User: The target is a bacterial serine/threonine protein kinase.

Target sequence: MAETPWRPSEGWEAISRPPANLEEMAHESQLKFELRFYAAILQRYPDYVDVLRLMSQLLTQVGRYPEALEVDLRLVRLRPQDAVAHYNLACTYARLHKTDSAIRALRRAIELGYRDYRYIKQDRDLDSIRDDPRYRELMQQLESGNV

Starting binder: MKRYSAVSRPESEKVIGEIVKALVERSGVDEELARRKGEYLFRRIAKRTGLSAEEVKEAIFDNIDYVAARIRR

This is the structural model for those sequences.
Amino acid sequence: MAETPWRPSEGWEAISRPPANLEEMAHESQLKFELRFYAAILQRYPDYVDVLRLMSQLLTQVGRYPEALEVDLRLVRLRPQDAVAHYNLACTYARLHKTDSAIRALRRAIELGYRDYRYIKQDRDLDSIRDDPRYRELMQQLESGNV
Amino acid sequence: MKRYSAVSRPESEKVIGEIVKALVERSGVDEELARRKGEYLFRRIAKRTGLSAEEVKEAIFDNIDYVAARIRR
């Protein structure tokens, strides 16, 4: 059975809708402009992976983590072997304080080849899970090369 | 900070020229302002995303009225 094209809960149209007039458009912040710009592209191409990656990054940057989670989940479904997609999903889960899910996504990213130990240690998106024993075990395995 | 590769593409000058021309036509701003704003937008998207010059061009042209309204600021 063909799968209905995915879209976020609010729909790309609502996310992409520009301000009502040209003066408001002209004064919109750069981050809001980019967010709406890429959402407008996703109305036409809802599974355009390169733009979904941009949306995930922008939504995370402006602190809209529940929306970023929806995008991150779609990205890992579209690219299940993409280690970076799983890492970003782990970061979004951690920002949402969903510790179990964050650990599972981080483990998956490492299994798929995400091995930048120094970046993972300093990434503030993961602060909520750093004291979890499972995080420490993963980091020890990664540091020793036993992943 | 999420980890996506972003690479500037030195072969971008032809594409930027096309964008600038379209922005002048749609926004009415002078060429110098259109070039400054259009080049900044193109390079920022390309650097942050790793998209090819043609992919960035396509996205800008698909949204040219929104971009044109934005650069008047």
């Amino acid at each position: 059975m063909a799968e209905t094209p995915w879209r976020p809960s609010e729909g790309w149209e609502a996310i992409s809708r520009p301000p009502a007039n040209l003066e408001e458009m002209a004064h919109e912040s750069q981050l809001k402009f980019e967010l709406r710009f890429y959402a407008a592209i996703l109305q036409r191409y809802p599974d355009y992976v390169d733009v979904l990656r941009l949306m995930s990054q922008l939504l995370t940057q402006v602190g809209r983590y529940p929306e970023a989670l929806e995008v991150d989940l779609r990205l890992v479904r579209l690219r299940p072997q993409d280690a970076v997609a799983h890492y970003n999903l782990a970061c979004t889960y951690a920002r949402l304080h969903k510790t179990d899910s964050a650990i599972r996504a981080l483990r998956r990213a490492i299994e798929l080849g995400y091995r930048d130990y120094r970046y993972i240690k300093q990434d503030r998106d993961l602060d909520s899970i750093r004291d979890d024993p499972r995080y420490r075990e993963l980091m020890q395995q990664l540091e020793s090369g036993n992943v | 900070m999420k980890r996506y590769s972003a690479v500037s593409r030195p072969e971008s000058e032809k594409v930027i020229g096309e964008i600038v021309k379209a922005l002048v036509e749609r926004s009415g701003v002078d060429e110098e302002l259109a070039r400054r704003k259009g080049e900044y937008l193109f390079r920022r998207i390309a650097k942050r995303t790793g998209l090819s010059a043609e992919e960035v061009k396509e996205a800008i042209f698909d949204n040219i009225d929104y971009v044109a309204a934005r650069i008047r600021r």

Model: All structures and binding outcomes discussed here are computed predictions, not measurements.

User: What happens with binder Met1 to Leu?

Model: Met1 sits in a loop and has no dependable contacts, since the starting design cannot be placed reliably on the target. The prediction comes out about level. Leucine leaves the placement just as uncertain, and the start remains the reference.

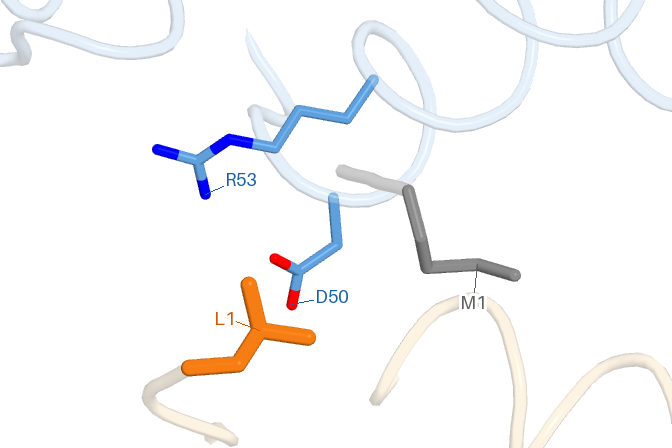
Met1 to Leu, superimposed near target Asp50 and Arg53, with the old side chain gray, the new one orange and target residues blue. Each close-up shows one of several predicted models, with close polar atoms joined by dashes; the discussion ignores those that don't recur across predictions.

User: And Lys2 to Arg?

Model: This neighboring loop residue has no known partner either. The two designs tie, more or less. Exchanging one positive side chain for another brings no settled binding mode, so the reference stands.

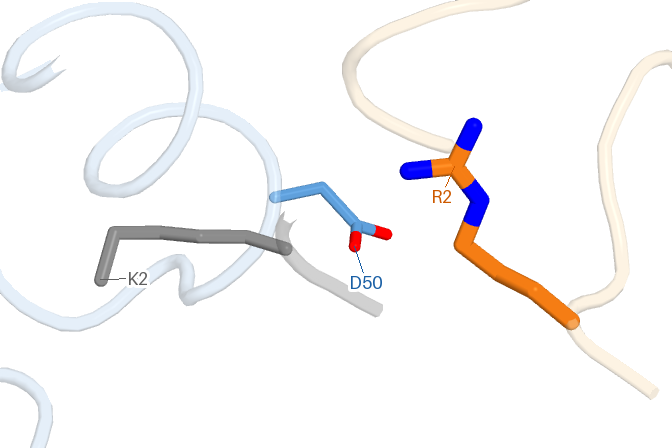
Lys2 to Arg, superimposed near target Asp50.

User: What about Arg72 to Gln?

Model: Arg72, in helix 3, also lacks assignable contacts. Again the prediction hardly moves. Removing the charge leaves the docking unresolved, and the substitution is dropped.

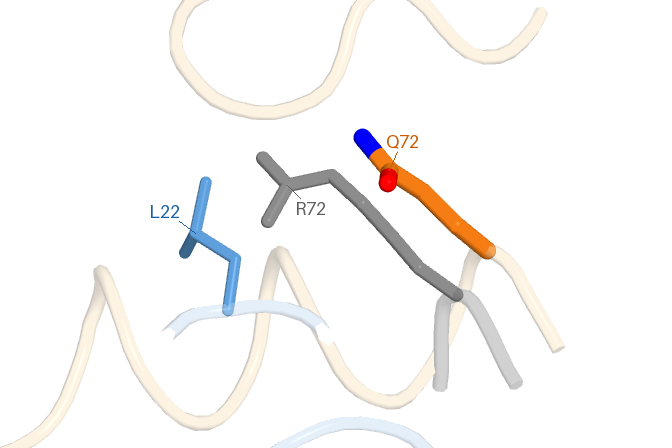
Arg72 to Gln, with target Leu22.

User: How does Leu51 to Met fare?

Model: Leu51 lies in the loop between helices 2 and 3, with no established partners. The variant comes out ahead and becomes the reference. The binder now docks convincingly, with Met51 against target Ile41, Tyr45 and Tyr48 and its backbone hydrogen-bonded to Tyr48. Methionine's flexible, unbranched chain probably fits this aromatic patch better than leucine.

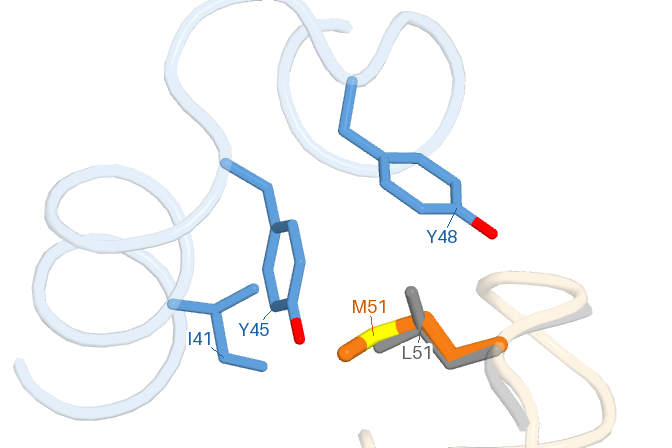
Leu51 to Met, superimposed beside target Ile41, Tyr45 and Tyr48.

User: What about Met51 to Gln with Val67 to Ile?

Model: Met51 holds the patch just described, and Val67 in helix 3 touches target Phe33. The pair falls far behind in the prediction and is discarded. No reliable docking remains. A polar amide may suit the patch poorly, or isoleucine may crowd Phe33; this round cannot separate the two.

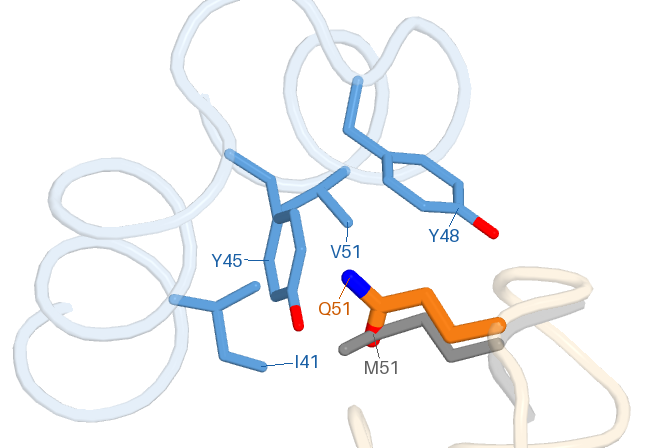
Met51 to Gln, superimposed beside target Ile41, Tyr45, Tyr48 and Val51.

User: And Glu55 to Tyr with Val67 to Gly?

Model: In helix 3, Glu55 rests against target Tyr45 and Val67 against Phe33. This variant also trails by a wide margin, so the reference holds. The binder loses its defined position. Glycine removes a nonpolar side chain and tends to loosen helices, while tyrosine adds bulk, and either could be responsible.

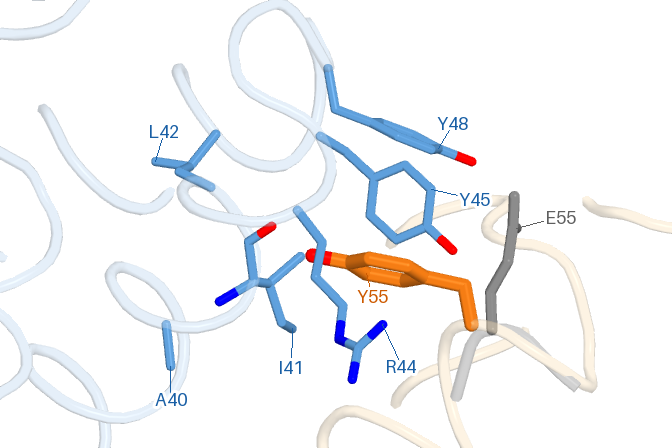
Glu55 to Tyr, superimposed near target Ile41, Arg44, Tyr45 and Tyr48.

User: What does Gly50 to Met do?

Model: Loop residue Gly50 hydrogen-bonds through its backbone to target Tyr48. Methionine comes out behind and is not kept. The docking becomes uncertain, perhaps because this turn needs a backbone shape that glycine adopts more easily.

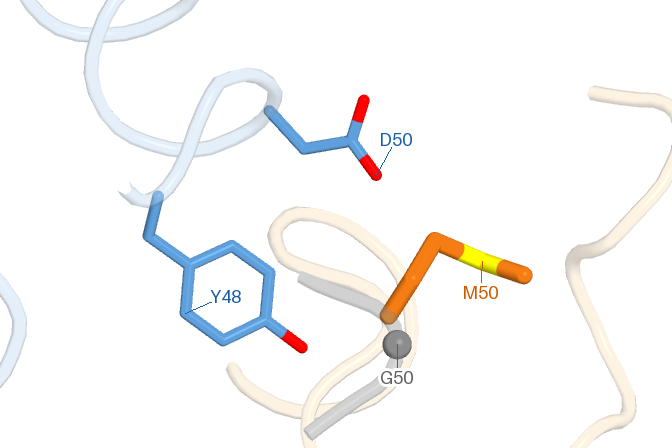
Gly50 to Met, with target Tyr48 and Asp50.

User: How about Arg70 to His?

Model: From helix 3, Arg70 hydrogen-bonds to target Gln30 and the backbone of Met25 and Glu28, and leans on Phe33. The prediction puts histidine ahead, making this the reference. His70 gives up the backbone bonds but keeps the Gln30 bond and packs against both Gln30 and Phe33. Binder Val67 also reaches target Phe37. The compact ring may let the helix sit more snugly.

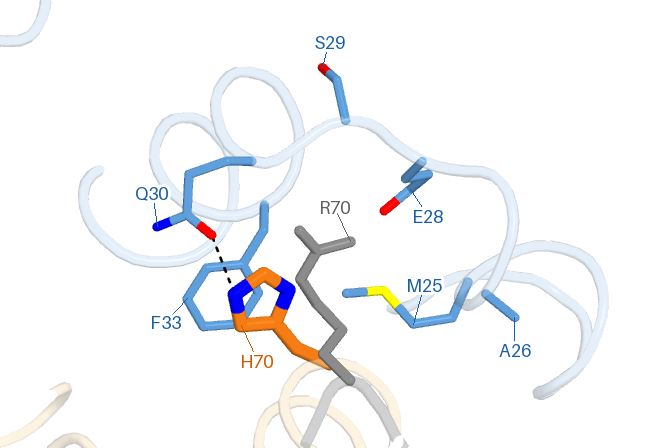
Arg70 to His, with target Met25, Glu28, Gln30 and Phe33.

User: And Arg44 to Ser?

Model: Binder Arg44, in helix 2, forms a salt bridge with target Glu34. Serine ends up behind, and arginine stays. Short and uncharged, Ser44 makes no lasting contact with the target, so the lost charge pair is the likely cost.

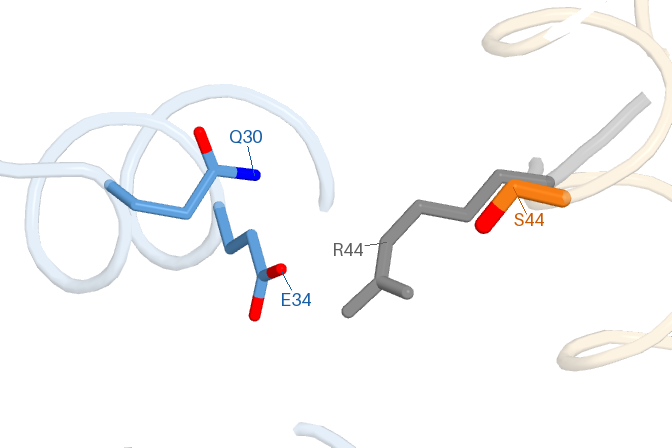
Arg44 to Ser, with target Gln30 and Glu34.

User: What about Asn63 to Met with His70 to Arg?

Model: Asn63 in helix 3 touches target Phe37, while His70 engages Gln30 and Phe33. The combination comes out far behind and is set aside. It has no dependable placement. Since the earlier reference docks with Arg70 and otherwise differs only at position 63, that loss points to methionine, which may be too long beside Phe37.

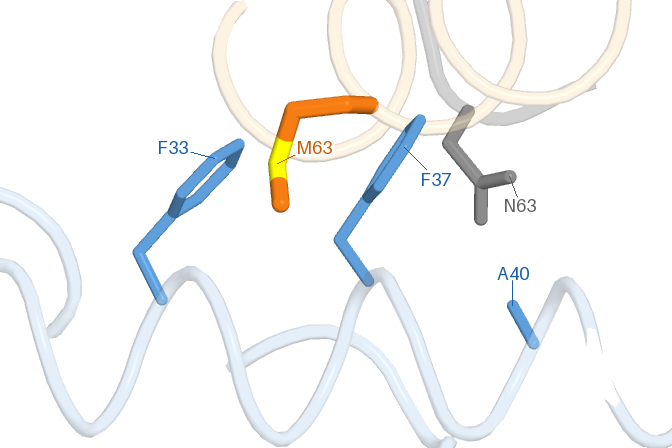
Asn63 to Met, superimposed near target Phe33, Phe37 and Ala40.

User: How does Ile45 to Met do?

Model: Ile45 in helix 2 presses against target Phe37. The prediction leaves methionine far behind the reference, which stays. The docking is no longer trustworthy, suggesting that this spot prefers a compact, branched side chain to a long, flexible one.

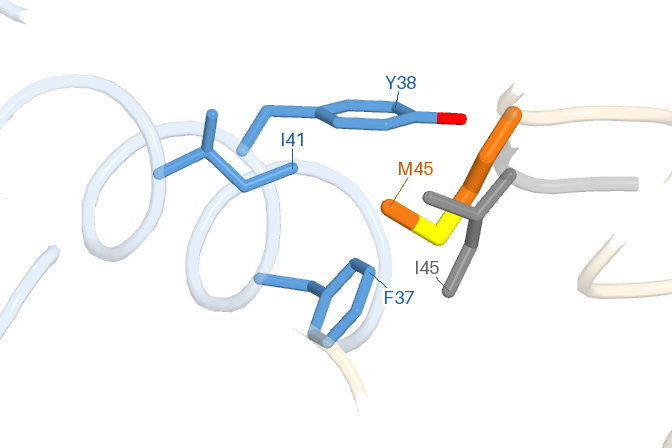
Ile45 to Met, with target Phe37, Tyr38 and Ile41.

User: And Glu55 to Gln with Val67 to Glu?

Model: Glu55 now only grazes target Tyr45 and Tyr48, whereas Val67 sits against Phe33 and Phe37. These substitutions land far behind and are not retained. The binder finds no settled position. Burying a charge against phenylalanines is plausibly costly, though neither change is tested alone.

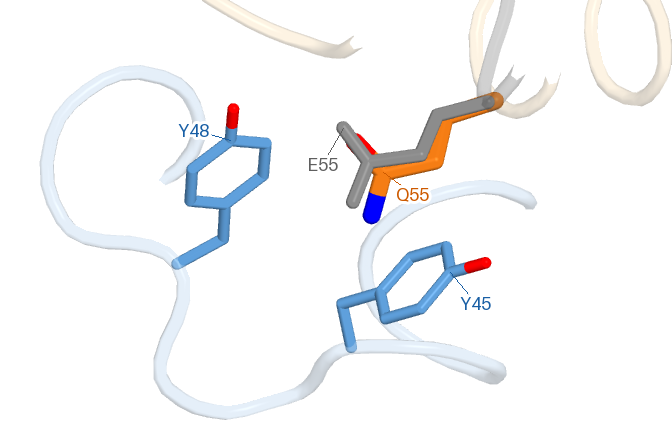
Glu55 to Gln, with target Tyr45 and Tyr48.

User: What about Ile45 to Val with Arg73 to Gln?

Model: Ile45 touches target Phe37. The terminal Arg73 rests on Ala26 and hydrogen-bonds to the backbone of Ala26 and Glu28. Together the substitutions come out ahead, and both enter the reference. Val45 contacts Tyr38 as well as Phe37, while Gln73 has no persistent partner. A smaller branched residue may let helix 2 settle closer, but the credit belongs to the pair.

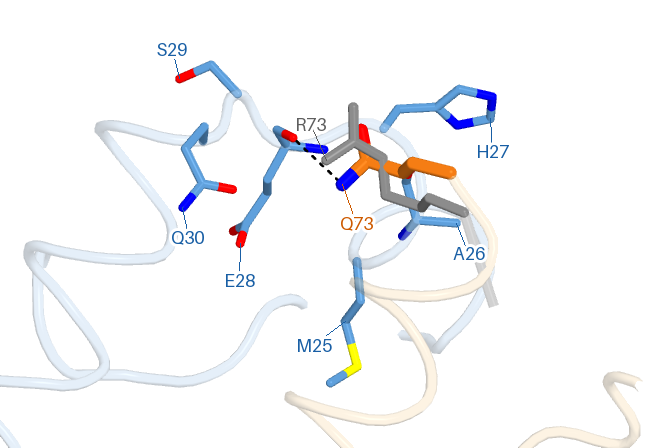
Arg73 to Gln, with target residues Met25 through Gln30.

User: And Leu41 to Ile?

Model: Leu41 in helix 2 lies against target Phe33. Isoleucine comes out behind, so leucine remains. Ile41 still touches Phe33, and binder Ala59 gains contact with Phe37, so the contacts do not explain the decline.

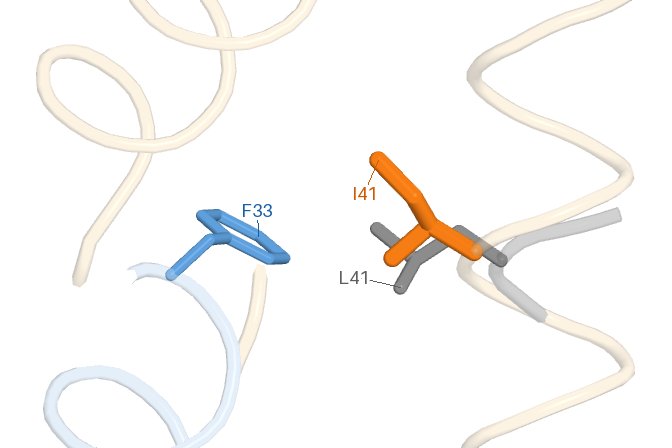
Leu41 to Ile, with target Phe33.

User: What about Val29 to Met with Glu55 to Gln?

Model: Loop residue Val29 has no regular target contact, and Glu55 brushes target Tyr45 and Tyr48. This pair moves ahead in the prediction and becomes the reference. Met29 also stays off the interface, and Gln55 just skims Tyr45. Nearby, binder Thr49 gains a backbone hydrogen bond to Tyr48, and Met51 regains contact with Tyr45. The benefit may be indirect and cannot be assigned to either substitution. Tolerance of Gln55 here also makes Glu67 the likelier cause of that earlier setback.

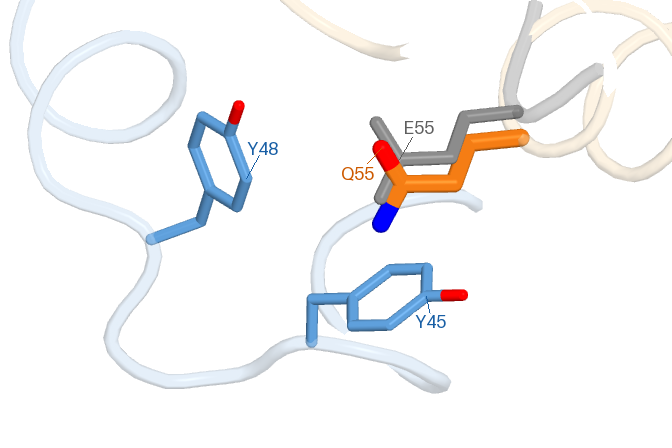
Glu55 to Gln, with target Tyr45 and Tyr48.

User: And Ala59 to Leu with Ile60 to Leu?

Model: In helix 3, Ala59 meets target Ile41 and Ile60 meets Phe37. The variant comes out far behind, leaving the reference unchanged. Its placement is unreliable. Extra bulk at 59 or altered branching at 60 could disrupt the close fit.

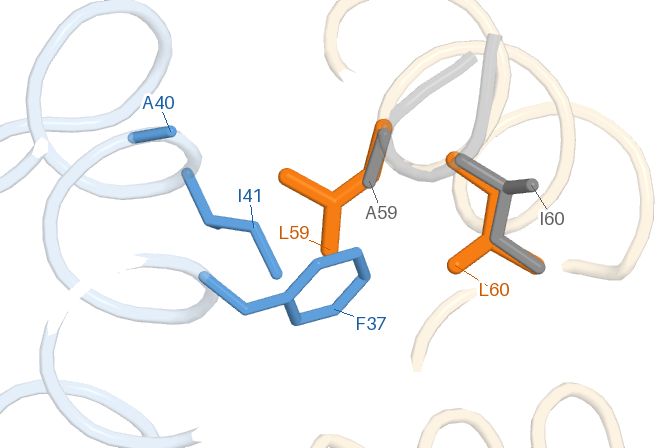
Ala59 to Leu and Ile60 to Leu, superimposed near target Phe37, Ala40 and Ile41.

User: Which design is best overall?

Model: The one carrying Met29, Val45, Met51, Gln55, His70 and Gln73. It comes out far ahead of the start in the prediction, with a confidently modelled interface.

Final binder: MKRYSAVSRPESEKVIGEIVKALVERSGMDEELARRKGEYLFRRVAKRTGMSAEQVKEAIFDNIDYVAAHIRQ

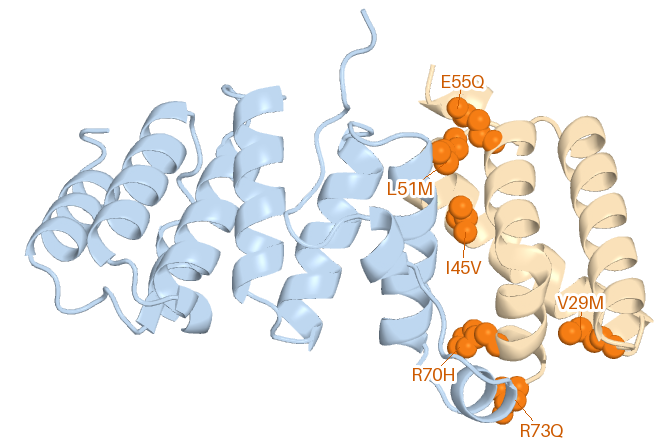
The whole final complex, with the target pale blue, the binder pale orange and side chains that differ from the start as orange spheres.

User: What does this target want from a binder?

Model: The predictions favor closely fitted nonpolar side chains over target Phe33, Phe37, Tyr38 and Ile41. The binder supplies Leu41, Val45, Ala59, Ile60 and Val67. At one end, flexible Met51 covers target Ile41, Tyr45 and Tyr48, following Gly50 and a backbone hydrogen bond from Thr49 to Tyr48. At the other, rings fit well: His70 meets target Gln30 and Phe33, while Tyr66 lies against Pro19, Met25, Phe33 and Arg36 and hydrogen-bonds to Glu28.

Complementary charges flank this core. Binder Arg44 and Arg48 pair with target Glu34, and binder Glu58 and Asp62 with target Arg44, though of these only binder Arg44 is tested by substitution.

The predictions disfavor methionine at binder positions 45, 50 and 63, isoleucine at 41 and losing the arginine at 44. Paired substitutions suggest, less firmly, avoiding a polar residue at 51, leucines at 59 and 60, and replacements for Val67.